# Nanobody mutations against a gammaproteobacterial glutaredoxin family protein

The target, a glutaredoxin family protein from Gammaproteobacteria: MKALQLMVREGCHLCDEFEDLLEHHPLGSQFELERVVINNRADLEALYGTKVPVLLGESSEICHYFIDQKALKEYLLSA

The starting nanobody, numbered sequentially rather than by an antibody scheme: EVQLVESGGGLVQAGGSLRLSCVASGITIGDHLLAWYRQPPGNERDWVATIWEEDANYADSVKGRFTVSRDNAKNTLYLQMNSLEPEDTATYYCWDTNFAIWGQGTLVTVSS

Folding the sequences together gives this model.
Amino acid sequence: MKALQLMVREGCHLCDEFEDLLEHHPLGSQFELERVVINNRADLEALYGTKVPVLLGESSEICHYFIDQKALKEYLLSA
Amino acid sequence: EVQLVESGGGLVQAGGSLRLSCVASGITIGDHLLAWYRQPPGNERDWVATIWEEDANYADSVKGRFTVSRDNAKNTLYLQMNSLEPEDTATYYCWDTNFAIWGQGTLVTVSS
Repeated sequence: MKALQLMVREGCHLCDEFEDLLEHHPLGSQFELERVVINNRADLEALYGTKVPVLLGESSEICHYFIDQKALKEYLLSA
Repeated sequence: EVQLVESGGGLVQAGGSLRLSCVASGITIGDHLLAWYRQPPGNERDWVATIWEEDANYADSVKGRFTVSRDNAKNTLYLQMNSLEPEDTATYYCWDTNFAIWGQGTLVTVSS
């Protein structure tokens, strides 16, 4: 089971759509998703504020703005 | 011009089956994340199924009865609906997440 974090901002339509896709994702049984709201978190705003939604793996960014199915699958299959 | 066109809806008796089609034009859907949604009369649009490559996920209410599939040679997404119930009555839409577009919908009515 791989860990994923999705960096989001409240009121972000693109973030809501991205989260929905992950919730309903065909590979959803292979990952655990943590939703991380960056609003009022100065450290997270500095890192991700212009890039949300950002999908992070354990060690690096997988993709941002729109889901990248191949990048996600590669992360899930990695050792 | 990218378009999705659903078809195959109609009137069917409870316990019956229908196969819906969603034909894409202007794009090749082969590696896209595709979904079916439905909107019951007077209600919000609900998720039904999502497919990417050979993997699929289904709403609990349709698991075991509905199967999503696609035929890349025909650029078409399918939804096989078996053991239909009156609660399945809705307009069914296909969705291509890579282009963020909807089809126009096809109506399915399941009579008791």

The site centred on the target's His24–Leu27 loop, flanked by helical residues including Leu21, Gln69 and Lys73. The nanobody approached it mainly through CDR2, with help from CDR1, CDR3 and framework Trp47. All structures and outcomes here were predicted by computation, and real binding may differ.

Each variant was built on the current lead, initially the starting design. Mutated residues are always the nanobody's.

## Leu33 to Val

Leu33 in CDR1 lay against the target's Pro26 and Gln69. With valine there, predicted affinity was lower. The model could not place this variant reliably, perhaps because the shorter side chain no longer filled the gap.

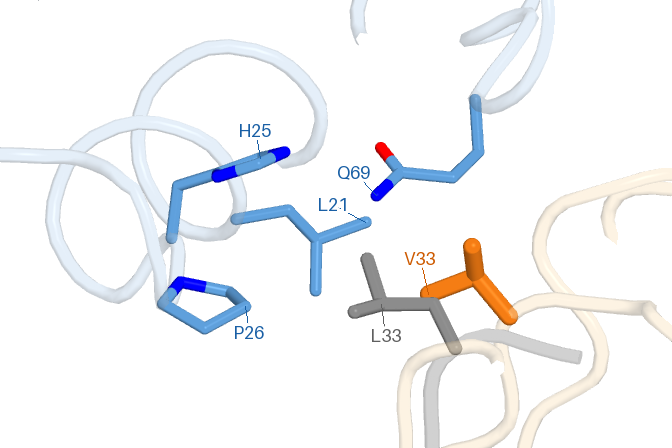
Leu33 to Val near target Leu21, Pro26 and Gln69, with the old side chain gray, the new one orange and target residues blue. Dashes in these pictures mark polar contacts in a single prediction; a bond that most other predictions lack is treated as absent in the text.

## Leu33 to Val, Thr50 to Lys, Trp52 to Thr, Asp55 to Glu

The same valine came with three CDR2 mutations. Thr50 had touched target Pro26, Trp52 had covered Gln69 and Lys73, and Asp55 had met Pro26 and Leu27. Predicted affinity was much lower, and no dependable pose emerged. Losing the indole and crowding Pro26 with a charge were both plausible causes.

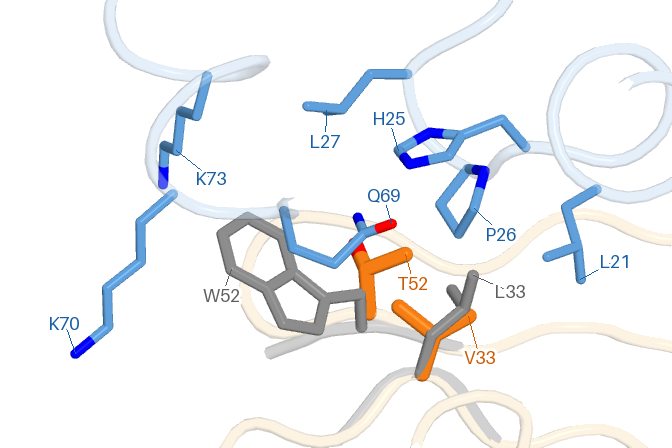
Trp52 to Thr and Leu33 to Val, overlaid on the earlier pose near target Pro26, Gln69 and Lys73.

## Trp52 to Asp

Aspartate alone replaced the indole resting on the target's Gln69 and Lys73. This was expected to reduce affinity greatly, and the pose became uncertain. The starting interface apparently needed that broad surface more than an extra charge near the lysine.

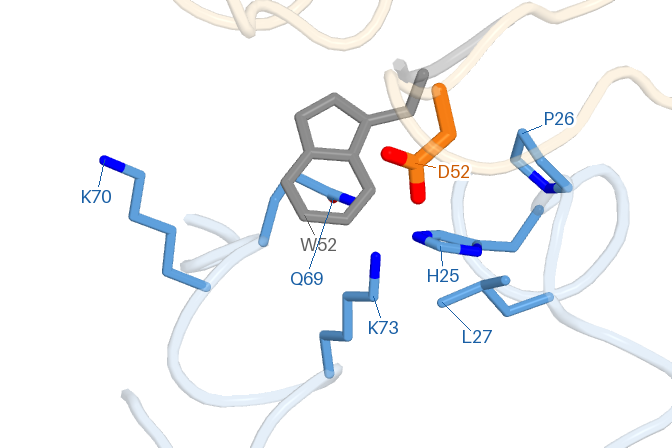
Trp52 to Asp, overlaid on the earlier pose near target Gln69 and Lys73.

## Leu33 to Val, Asp55 to Ile, Asn57 to Lys, Thr97 to Ala

Leu33 and Asp55 both bordered target Pro26. Asn57 in CDR2 lay on His24 and hydrogen-bonded to the backbone of His24 and His25, while Thr97 in CDR3 touched Leu21. Together the four mutations gave much higher predicted affinity, and this variant became the lead.

Val33 now met the target's Leu21 and Gln69, Ile55 covered Pro26, and Ala97 stayed on Leu21. Lys57 still lay along His24 but reached the backbone of Glu23. Nanobody Glu53 lost its salt bridge to Lys73, while Tyr37 gained a hydrogen bond to Asp20, Trp95 met Leu21, and Ala100 met Phe66. The nanobody seemed to have settled into a broader interface, although no single mutation could be credited.

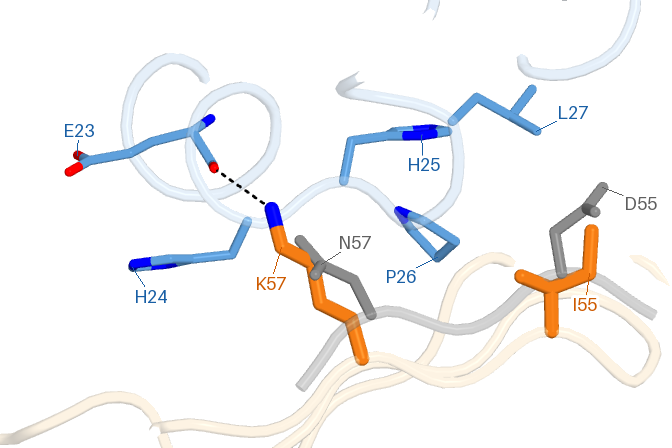
Asn57 to Lys and Asp55 to Ile beside the target's Glu23 to Leu27.

## Val33 to Leu, Ile55 to Thr

Val33 touched target Leu21 and Gln69, and Ile55 touched Pro26. The variant with leucine and threonine was inferior by the score. Leu33 added a contact with His25, Thr55 kept Pro26, and the Glu53 salt bridge returned, so the contacts did not explain the drop. Threonine may have been a poorer partner for the nonpolar proline ring.

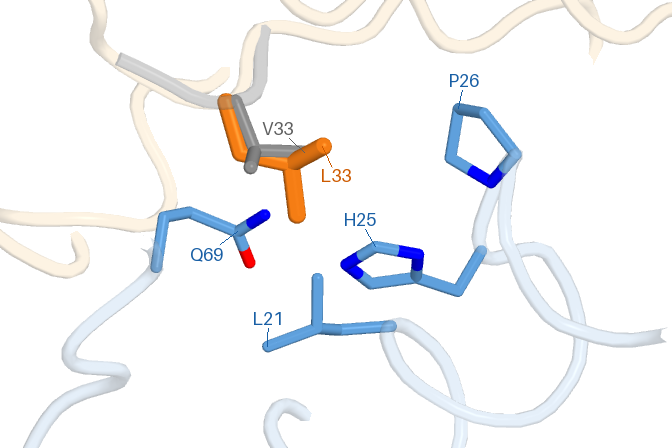
Val33 to Leu near target Leu21, His25, Pro26 and Gln69.

## Ala56 to Thr

Ala56 in CDR2 had no lasting contact with the target. Threonine left predicted affinity essentially unchanged and was not kept. It too stayed clear of the interface.

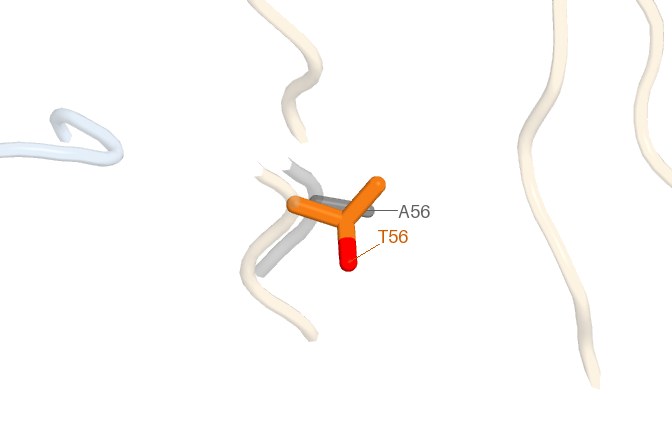
Ala56 to Thr, with no target residue close enough to draw.

## Thr50 to His

Thr50 sat against the target's Pro26. Histidine was expected to reduce affinity sharply. No reliable pose was found, suggesting that the ring was too large for this spot.

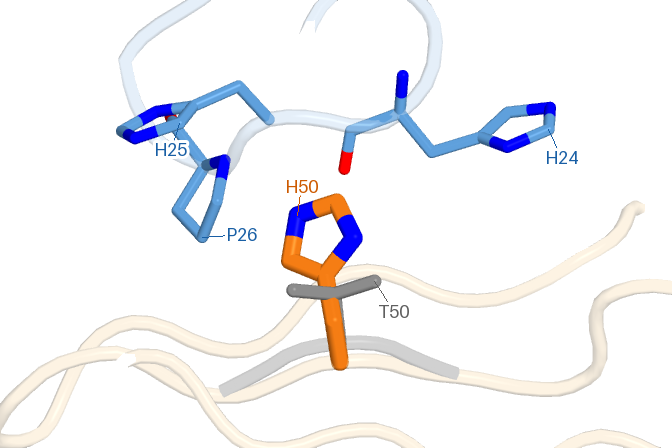
Thr50 to His, overlaid on the earlier pose beside target His24, His25 and Pro26.

## Thr50 to Asp, Trp95 to Leu

Here Thr50, on Pro26, was changed along with Trp95, the CDR3 residue spanning target Glu17 and Leu21. The pair was far inferior by the score and could not be placed with confidence. Either a charge against proline or the loss of the wide indole could have been responsible.

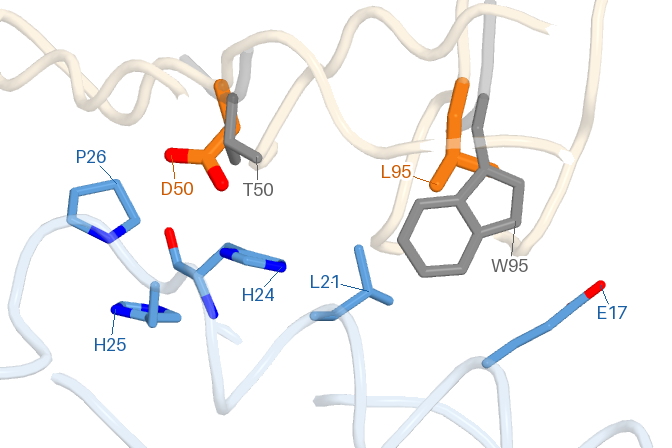
Thr50 to Asp and Trp95 to Leu near target Glu17, Leu21 and Pro26.

## Trp52 to Tyr, Asn98 to Ser

In the current lead, Trp52 covered target Leu27, Gln69 and Lys73, and Asn98 in CDR3 rested on Ile67. Predicted affinity hardly moved, so the lead stood. Tyr52 kept all three contacts and added Pro26, and the Glu53 salt bridge re-formed, while Ser98 only grazed Phe66 and Ile67. One aromatic ring seemed able to stand in for another.

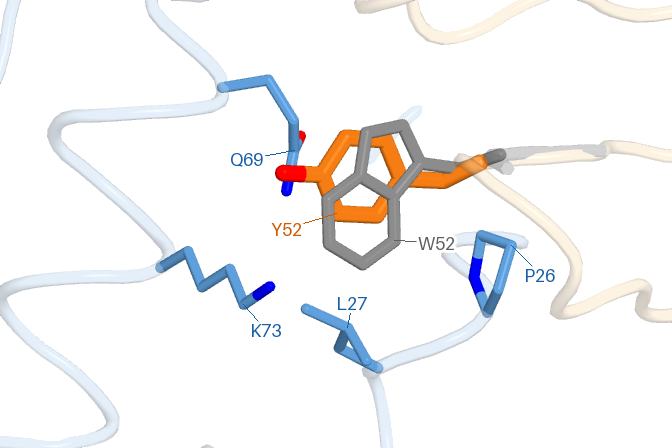
Trp52 to Tyr near target Pro26, Leu27, Gln69 and Lys73.

## Phe99 to Tyr

Phe99 in CDR3 only brushed the target's Phe66. Tyrosine was about equal by the score and was not adopted. Its contact was just as faint, and the added hydroxyl apparently found no partner.

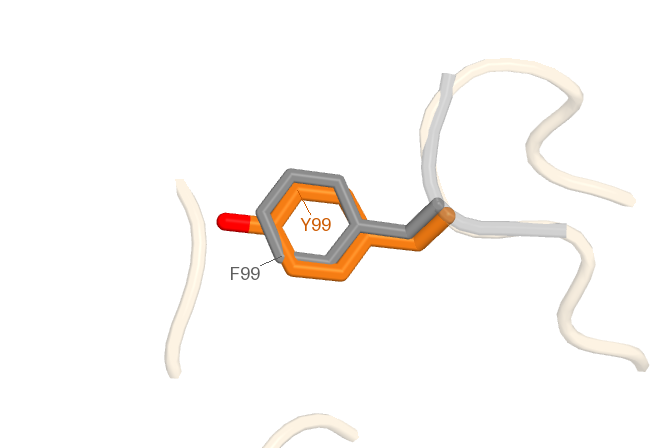
Phe99 to Tyr, with no target residue close enough to draw.

## Asn98 to Tyr

Tyrosine replaced the asparagine lying on target Ile67. Predicted affinity was lower. Tyr98 scarcely reached Phe66 and Ile67, although nanobody Thr50 gained a hydrogen bond to the His24 backbone. Since serine had loosened the same contact without evident cost, bulk was the likelier problem.

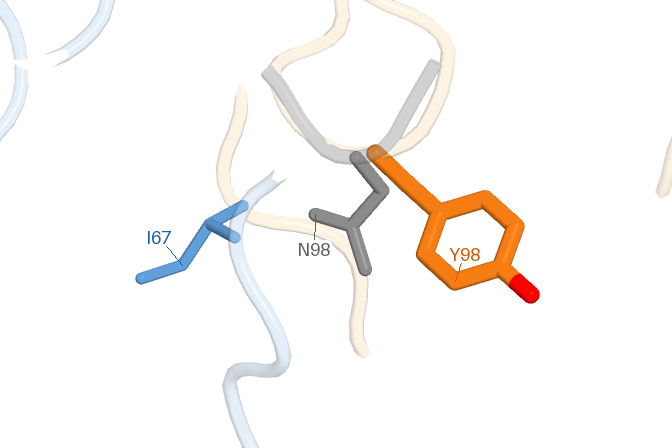
Asn98 to Tyr beside target Ile67.

## Thr50 to Asn, Lys57 to His

Thr50 bordered target Pro26, while Lys57 ran along His24 to the Glu23 backbone. Mutating both was expected to reduce affinity severely, and the model settled on no clear pose. Histidine lacks lysine's reach, but every variant that replaced Thr50 had also fared badly, so the blame could not be divided.

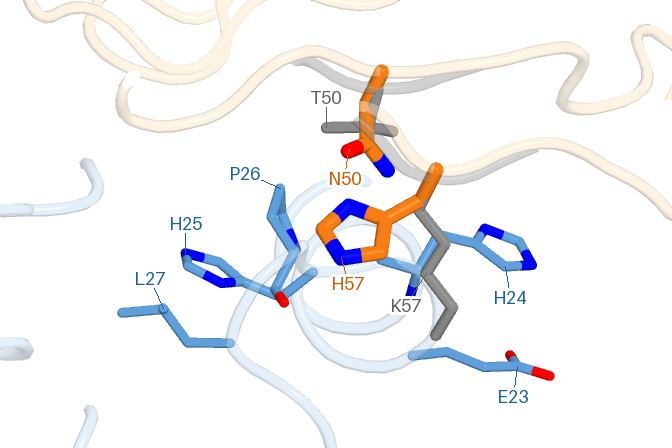
Lys57 to His and Thr50 to Asn, overlaid on the earlier pose near target Glu23, His24 and Pro26.

## Asn98 to Ser, Ala100 to Gly

These CDR3 residues rested on the target's Ile67 and Phe66, respectively. With both shortened, predicted affinity was higher, and the variant took the lead. Both new residues made only glancing contact, and Val33 left Leu21, so the contacts offered no explanation. Glycine may have let the loop turn more comfortably, but it was never tested alone.

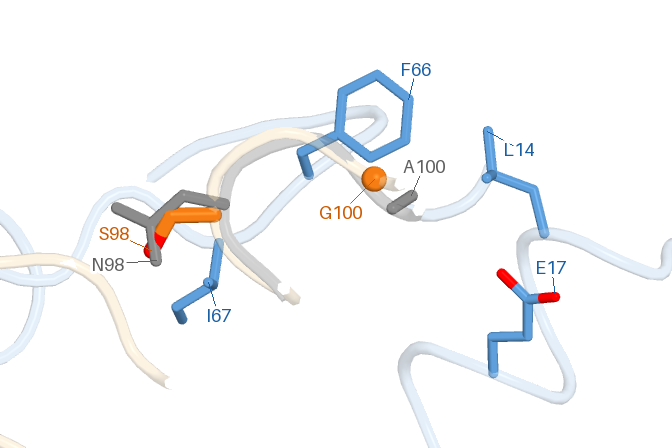
Asn98 to Ser and Ala100 to Gly near target Glu17, Phe66 and Ile67.

## Trp52 to Asp in the current lead

Trp52 still lay across target Leu27, Gln69 and Lys73 when aspartate was tried again. This time it was expected to enhance affinity, and it was carried forward. Asp52 touched Pro26 and Gln69, hydrogen-bonded to Gln69 and formed a salt bridge with Lys73. Nanobody Lys57 also reached Pro26.

The same mutation had been very costly in the starting design. Probably the broader interface now held the nanobody in place without the indole, allowing the carboxylate to exploit its polar neighbours.

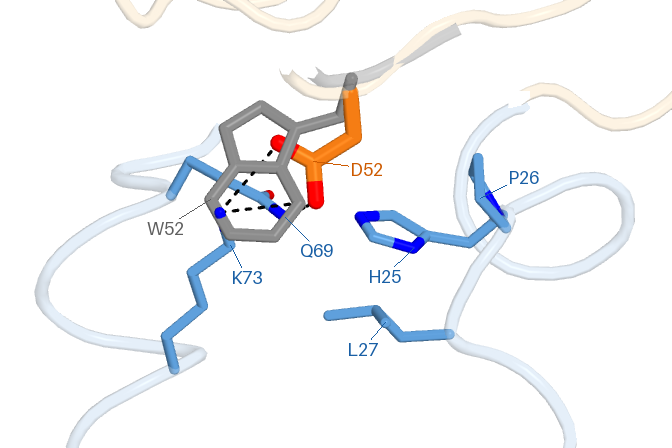
Trp52 to Asp near target Pro26, Gln69 and Lys73.

## Val33 to Thr, Asp52 to Asn, Ile55 to Leu, Ser98 to Asp

Val33 now touched target Ile67 and Gln69, Asp52 bonded to Gln69 and Lys73, Ile55 covered Pro26, and Ser98 skimmed Phe66 and Ile67. Predicted affinity for this combination was far lower, with no trustworthy pose. Asparagine could not keep the salt bridge, and Thr33 and Asp98 added polarity near hydrophobic residues. Any of these may have contributed.

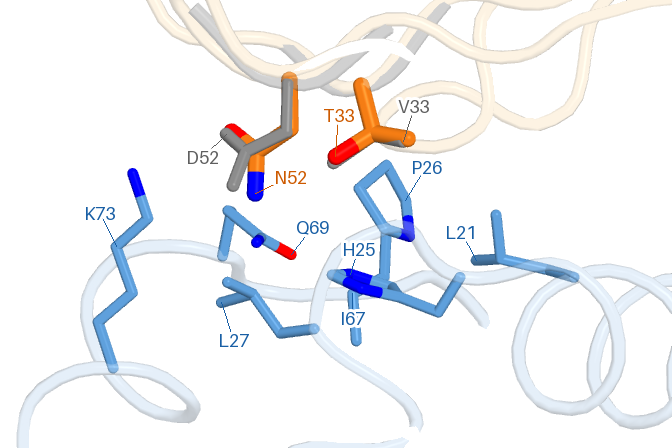
Asp52 to Asn and Val33 to Thr, overlaid on the earlier pose near target Ile67, Gln69 and Lys73.

## Phe99 to Ala

Phe99 still made only marginal contact with target Phe66. The alanine variant was superior by the score and became the lead. That contact remained marginal, leaving the gain unexplained, though shedding an underused ring may have eased CDR3.

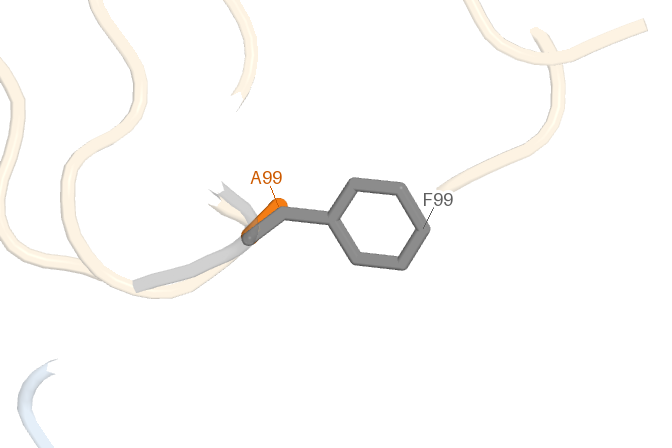
Phe99 to Ala, with no target residue close enough to draw.

## The final design

That last variant was the best overall, with a confidently modelled interface and much higher predicted affinity than the start. It carried Val33, Asp52, Ile55, Lys57, Ala97, Ser98, Ala99 and Gly100.

Its sequence: EVQLVESGGGLVQAGGSLRLSCVASGITIGDHVLAWYRQPPGNERDWVATIDEEIAKYADSVKGRFTVSRDNAKNTLYLQMNSLEPEDTATYYCWDASAGIWGQGTLVTVSS

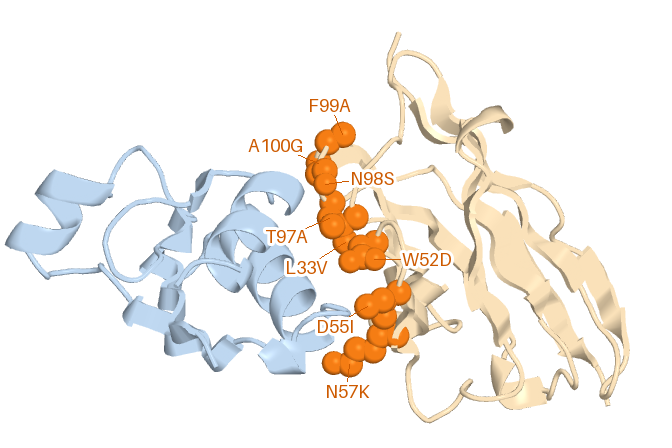
The final complex, with the target pale blue, the nanobody pale orange and the mutated side chains as orange spheres.

## What this target wants

The predictions favored snug packing around the target's His24 and Pro26, provided by nanobody Trp47, Thr50 and Ile55, with the long Lys57 reaching the Glu23 backbone. On the adjoining helix, Trp95 and Ala97 covered Leu21, while framework Tyr37 and Trp102 hydrogen-bonded to Asp20 and Glu17. Compact Val33 met Ile67 and Gln69, and acidic Asp52 and Glu53 paired with Lys73. Small side chains were preferred at nanobody positions 98 to 100.

The predictions argued against replacing Thr50 with larger or charged residues and against bulk at position 98. Variants lacking Trp95 or swapping Lys57 for histidine also fared poorly, though always alongside a Thr50 mutation. Context mattered as well: Val33 and Asp52 each lowered predicted affinity in the starting design and were favored only with other mutations in place.